# Varying a minibinder against LptC

The target was the LPS export ABC transporter periplasmic protein LptC, from Flavobacteriaceae.

Target sequence: MKLSYNIYLKTVAILFATVFFSCQDNYDDIKRMQKASIEPAGIAEDINLKHTDSGRVKLHLISKKMLDFSNKEFSHTIFPEGIELHLYDIDDETKETIITADYAITYDKTDLIDLRGNVQITTPEGKKLSAEQLYYDQETEWIFTNHEYKYEGEDGGYNIGKGGFDANSDMSIFSSIDNDGQQYIND

Starting minibinder: MVVEVDGKPVRVYRKDDGTLVFVLGDEEEAPEPDPDYSEEQVRRFVLRALLFGDSFEFEARLR

Predicted structure:
């Protein structure tokens, strides 16, 4: 019957395509293994994370994209399209420090957020700081870097530090590492 | 949907715009879980949120 023959031919063609894709399995497996060495375990978009303590928001993280690299021996997370951090005062949620960066990395084994590219800090009192890179330490709630920074106080005073700084989150406590950070050299 | 991660019950639900919400530390009634995502996917992103603390509200679109 010609109808049965045409169905048979279509079935054989589908099987050929299936076999053809199966013959690529080893090549695709090798490509998957190569991609697994550089590909994330998961991807999320339109990130909005609020960490709370006693019903109050302590940290608010906003980002367009999050890459989960928990498939690596040194598990980490990347925010390749930027990050915005809001750090709230423990007693007054209307007081916030805002940190923005073009890129961020977090590591599972540390409490550090590594912020990179056009990093900008603005405190509730109007202090401002910019740098190419800085860390935020979630455990101590401190900001620090050993890179150059530009600082503007709330009164508009301006300073450039070449050796880095460390500060609390609203920069009410601020220490320049430049020149005062000279290490004791043991001969 | 309720997903247990490290002994912590995390509620997962989907907003009308398709955003997933992951909540730990709040006691509220959640809508029925959306079956369009895997529990493994959810556990992965809950573990990411736990790096910031063990009480959170996390919204995201999973890929």
């Amino acid at each position: 019957m010609k109808l049965s023959y045409n169905i048979y031919l279509k079935t054989v063609a589908i099987l050929f395509a299936t076999v053809f894709f199966s013959c690529q399995d080893n090549y695709d497996d090798i490509k998957r293994m190569q991609k697994a060495s550089i590909e994330p375990a998961g991807i999320a978009e339109d990130i909005n994370l609020k960490h709370t303590d006693s019903g109050r928001v302590k940290l608010h993280l906003i980002s367009k994209k999050m890459l989960d690299f928990s498939n690596k021996e040194f598990s980490h997370t990347i925010f390749p399209e930027g990050i915005e951090l809001h750090l709230y005062d423990i007693d007054d949620e209307t007081k916030e420090t805002i940190i923005t960066a073009d890129y961020a990395i977090t590591y599972d084994k540390t409490d550090l957020i590594d912020l990179r590219g056009n990093v900008q800090i603005t405190t509730p009192e109007g202090k401002k700081l910019s740098a190419e890179q800085l860390y935020y330490d979630q455990e101590t709630e401190w900001i620090f870097t050993n890179h150059e920074y530009k600082y503007e106080g709330e009164d508009g005073g301006y300073n450039i530090g070449k050796g880095g700084f460390d500060a609390n989150s609203d920069m009410s406590i601020f220490s320049s590492i430049d020149n005062d950070g000279q290490q004791y050299i043991n001969d | 949907m309720v997903v247990e991660v490290d002994g912590k019950p995390v509620r997962v639900y989907r907003k009308d715009d398709g955003t997933l919400v992951f909540v730990l530390g709040d006691e509220e009634e959640a809508p029925e879980p959306d079956p369009d995502y895997s529990e493994e996917q959810v556990r992965r992103f809950v573990l990411r949120a736990l790096l910031f603390g063990d009480s959170f509200e996390f919204e995201a679109r999973l890929r």

None of these binders was made or assayed, so every structure and binding effect is a prediction.

## The binder's helix and fourth strand

The first variant combined F52V and R61K. In the binder's helix, F52 had packed against target L49, L61, T106, I113 and Q138, while R61, in its fourth strand, had paired backbones with target E45 and formed a salt bridge to D46. Predicted affinity fell, and the starting sequence remained the working design. Lysine kept both polar links, but valine made only a backbone hydrogen bond to target H51, probably being too short to fill the largely hydrophobic patch.

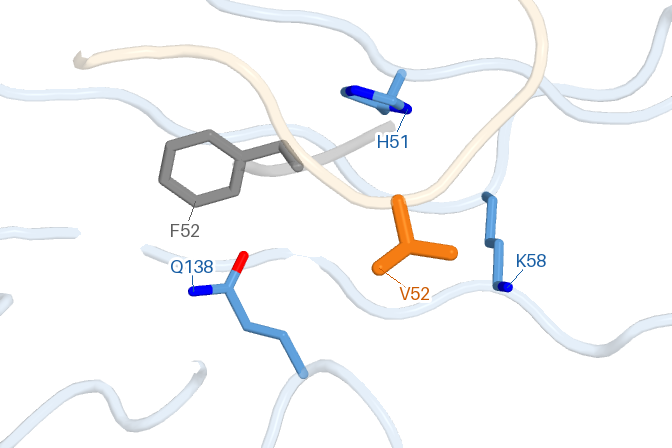
F52V near target H51, K58 and Q138, with the old binder overlaid on the new pose; close-ups show old side chains in gray, new ones in orange and target residues in blue. In every panel, a dashed line is a polar contact in that particular model; the discussion ignores those that don't recur across predictions.

D54E changed a binder loop residue that grazed target H51, and E59A a strand residue whose backbone paired with target N48. The predicted loss was large, and the pair was dropped. No reliable pose emerged, and the old contacts did not explain why, since alanine can make the same backbone bond.

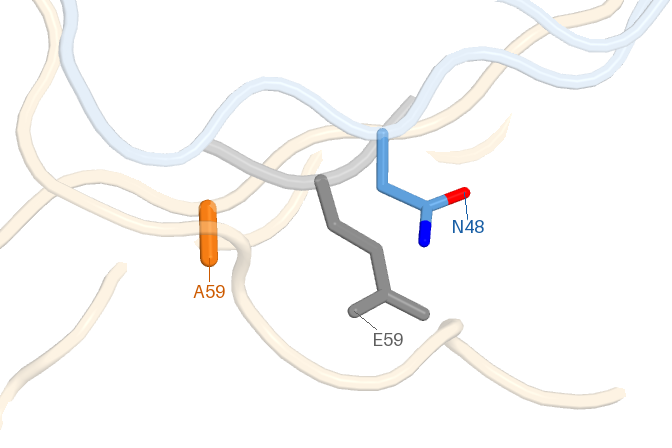
E59A beside target N48, with the variant overlaid on the earlier pose.

L51Y and F52S altered adjacent helix residues: L51 had rested against target D108, and F52 on the patch around target L49. The modelled interface deteriorated badly, so neither was kept. The binder could not be placed with confidence. Serine presumably left the patch uncovered, although the bulkier tyrosine may have contributed.

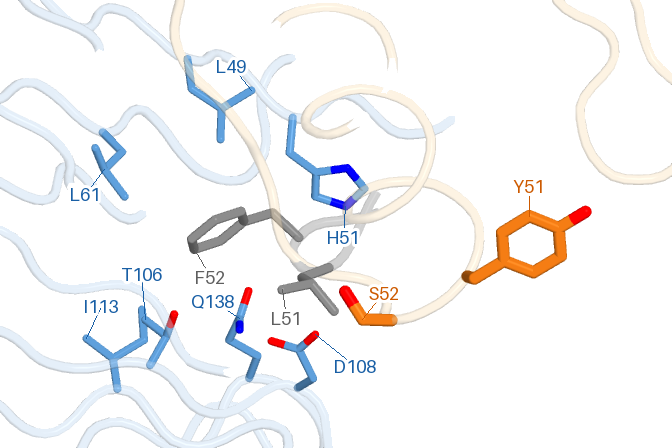
F52S and L51Y overlaid on the earlier pose, near target L49, L61, D108 and I113.

R44V replaced a helix arginine that touched target A41 and hydrogen-bonded to S70, while F52L revisited the ring on the hydrophobic patch. Together they were predicted to impair binding and were set aside. Valine touched target D68 instead. Leucine gained a backbone bond to target H51 but packed only on L49, suggesting that hydrophobicity could not replace the reach of a ring.

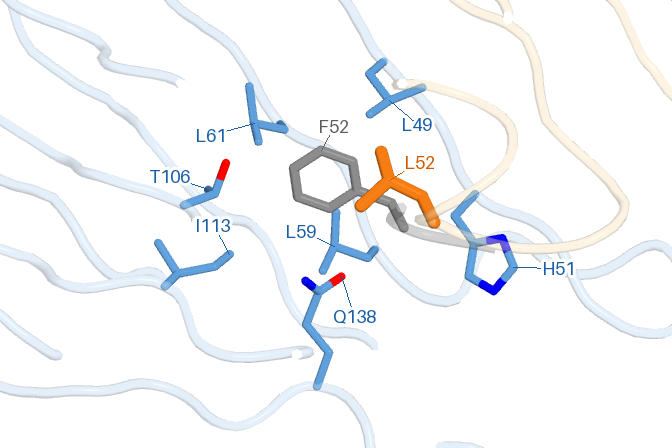
F52L among target L49, H51, L61, I113 and Q138.

## The strand and its flanking loops

G53Q added a side chain to a binder loop that brushed target H51, and R61V replaced the arginine bridging to target D46. Predicted affinity fell steeply, and the variant was discarded. Its pose was uncertain. Valine cannot form a salt bridge, and the loop may have needed glycine's flexibility.

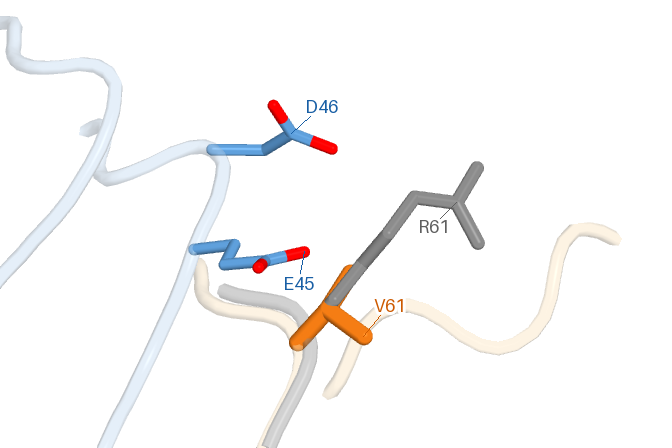
R61V beside target E45 and D46.

Next came E57K and R63Q. The backbone of binder E57 had paired with target K50; the terminal R63 had paired with target I43 and formed a salt bridge to E45. A large predicted loss left the working design unchanged. With no trustworthy pose, the cause could only be inferred: a lysine now stood near a target lysine, and glutamine lacked the charge to complement E45.

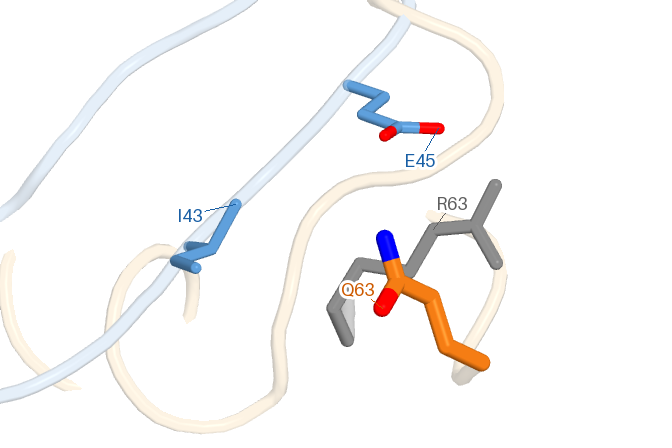
R63Q by target I43 and E45, with the variant overlaid on the earlier pose.

G53D and E57D put aspartates at the loop position near target H51 and the strand position opposite target K50. They were predicted to be very harmful and went no further. No convincing complex formed. Aspartate suits strands poorly, and losing the glycine may again have strained the loop.

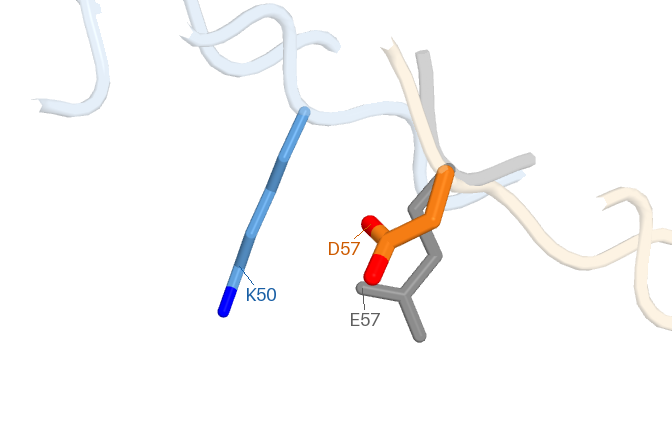
E57D opposite target K50.

R44H and R61F exchanged two binder arginines for rings, the first having contacted target A41 and S70, the second E45 and D46. This was predicted to impair binding severely, and both arginines stayed. The model found no dependable placement, perhaps because phenylalanine offered the acidic residues no countercharge.

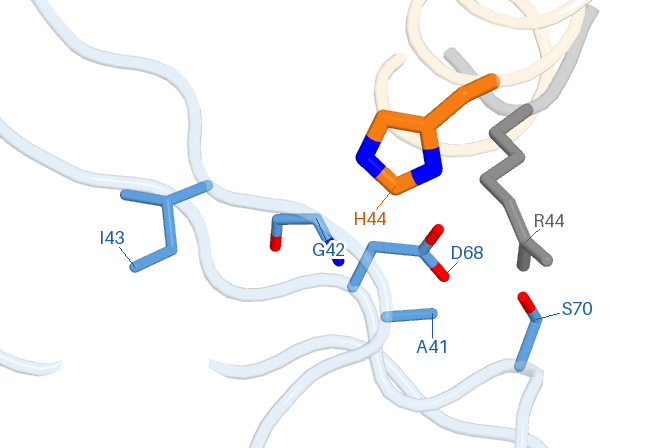
R44H overlaid on the earlier pose, near target A41, D68 and S70.

A60L enlarged a strand residue that lightly touched target A44 through I47, and R61M replaced its salt-bridging neighbor. Predicted affinity dropped sharply, so the starting sequence still stood. The pose was again unresolved. Methionine has much of arginine's length without its charge, and leucine may have crowded the paired strands.

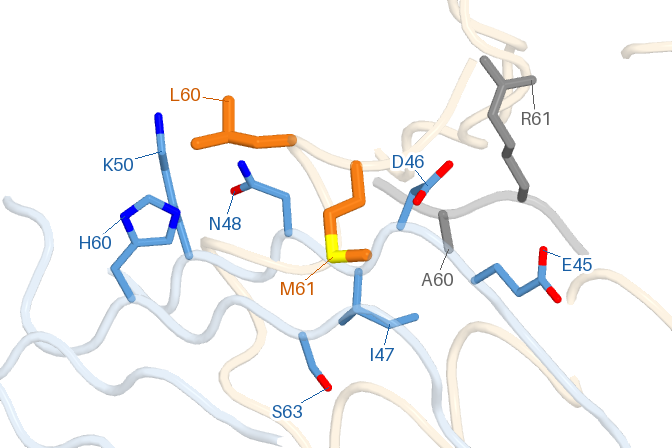
R61M and A60L overlaid on the earlier pose, near target E45, D46, I47 and N48.

## Helix position 48 and the middle of the strand

S38P changed a binder loop residue with no lasting target contact. It came with R48Y, at a helix arginine that had packed on target M66 and D68, formed salt bridges to D68 and D108, and hydrogen-bonded to T77. The predicted gain was large, and this variant became the working design.

Tyrosine packed on target M66, T77, F79 and T106 and hydrogen-bonded to T106. Binder F52 also gained contact with target H51 and L59, while binder F56 lost touch with target L49. Burying a ring on this partly nonpolar surface probably outweighed the lost salt bridges, which tend to be weak when exposed to water. Proline made no steady contact but may have stiffened its loop, so the credit could not be divided.

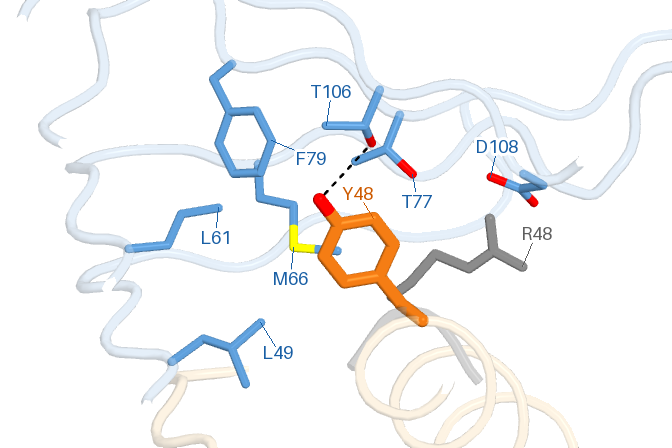
R48Y among target M66, T77, F79, T106 and D108.

Q41E altered a helix residue without steady target contacts, and E57T the strand residue paired with target K50. The modelled interface improved, and both were carried forward. Threonine kept the backbone bond, E41 made no lasting contact, and binder F58 lost its packing on target M66. The contacts did not account for the gain, though threonine's preference for strands may have steadied the pairing.

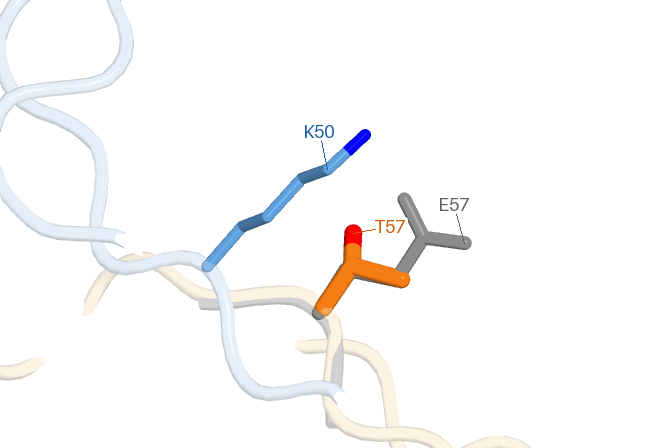
E57T opposite target K50.

F58Y added a hydroxyl to the binder ring lying on target I47 and L49, and E59A shortened the residue paired with target N48. Predicted affinity fell, and the pair was not adopted. Both positions kept their contacts, leaving the cause unclear; the hydroxyl may have been poorly suited to its nonpolar surroundings.

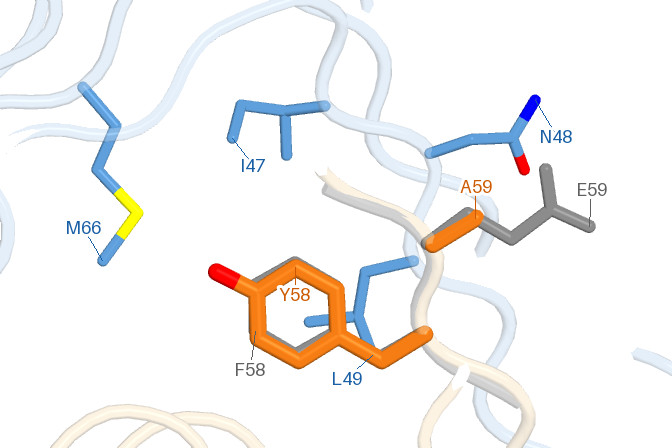
F58Y and E59A near target I47, N48, L49 and M66.

## The helix face and the start of the strand

R44Q and A49Y both lay in the helix, where R44 touched target A41 and A49 only skimmed target L49. They were predicted to impair binding greatly and were dropped. Glutamine held no steady contact. The new tyrosine reached target M66, but binder F45 lost target G42, and binder Y48 lost both target F79 and its hydrogen bond to T106. The added bulk may have pushed the helix out of position.

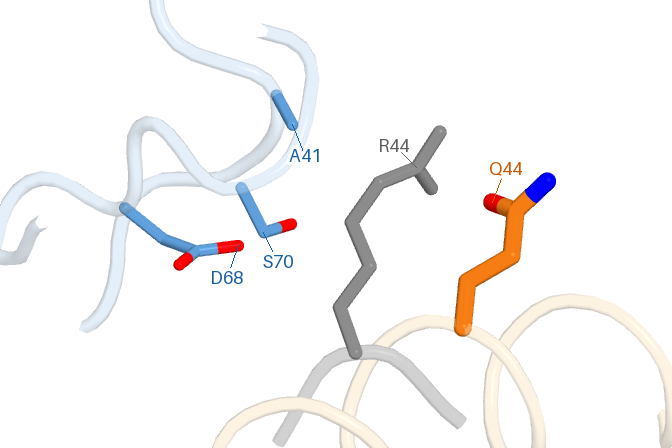
R44Q near target A41, D68 and S70.

E28P changed a binder loop position with no steady target contact, and S55R a strand residue hydrogen-bonded to target H51 and T52. The pair was predicted to be harmless but no real help, so the working design stayed as it was. Arginine gave up serine's side-chain bond to T52 while keeping backbone bonds to both residues, which suggested that the backbone mattered most here.

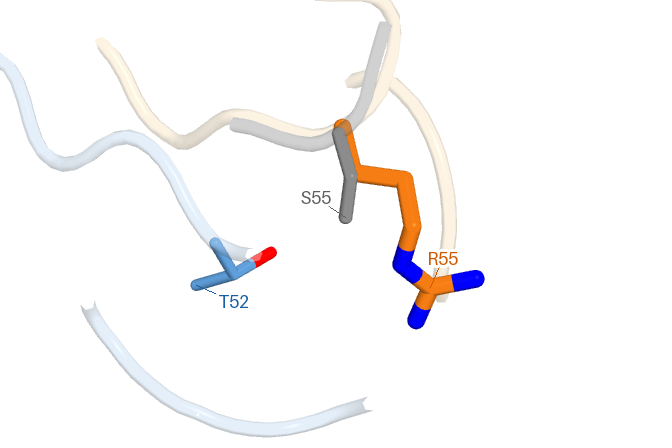
S55R beside target T52.

Y48S and F52N made two helix rings small and polar. Y48 had covered target M66, T77, F79 and T106, and F52 target L49, H51, L59, L61 and Q138. The result was a large predicted loss, and the rings were retained. Serine hydrogen-bonded to target D68 and T77, while asparagine touched target D111 and kept a backbone bond to H51. These polar contacts apparently could not replace the lost packing.

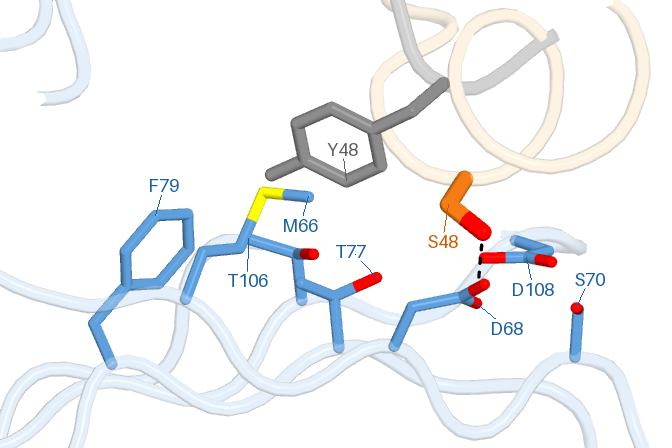
Y48S near target M66, D68, T77, F79 and T106.

## The binder's second strand

P9R and R14Q changed two residues of the second strand, neither in steady contact with the target. They were predicted to be helpful, and both were kept. The new side chains also made no lasting contact, although binder R61 picked up packing on target D46. Any effect was probably indirect: replacing proline restores a backbone NH and may have stabilized the binder's sheet.

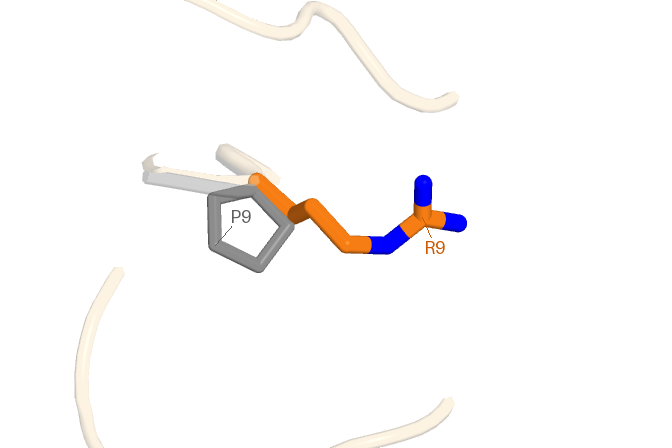
P9R, with no target residue close enough to be drawn.

## What LptC wants from a binder

That last variant was the best design overall. It carried P9R, R14Q, S38P, Q41E, R48Y and E57T, with a confidently modelled interface and a large predicted gain over the start.

Final sequence: MVVEVDGKRVRVYQKDDGTLVFVLGDEEEAPEPDPDYPEEEVRRFVLYALLFGDSFTFEARLR

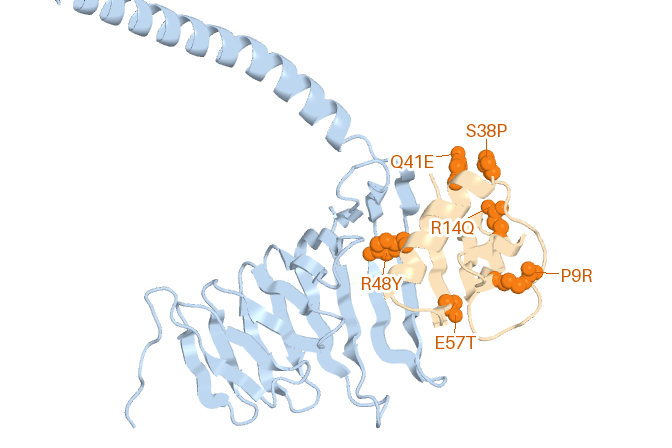
The final complex, with the target in pale blue, the binder in pale orange and side chains that differ from the start as orange spheres.

Because substitutions always came in pairs, lessons about single positions remain inferences. The predictions favored aromatic side chains on the target's nonpolar surface: binder F45 on target G42, A44 and M66; Y48 on target M66, T77 and F79, hydrogen-bonded to T106; F52 on target L49, L59 and L61; and F58 on target I47 and L49.

They also favored backbone pairing of binder positions 55, 57, 59, 61 and 63 with target T52, K50, N48, E45 and I43, respectively. Strand-friendly threonine suited position 57, position 55 tolerated serine or arginine, and binder R61 and R63 complemented the acidic target D46 and E45.

The changes to avoid, on these predictions, were shrinking the rings at binder positions 48 and 52 and removing the positive charge at 61 or 63. Variants that replaced binder R44 or G53, or added bulk at A49 or A60, also had lower predicted affinity, though their accompanying substitutions may have been responsible.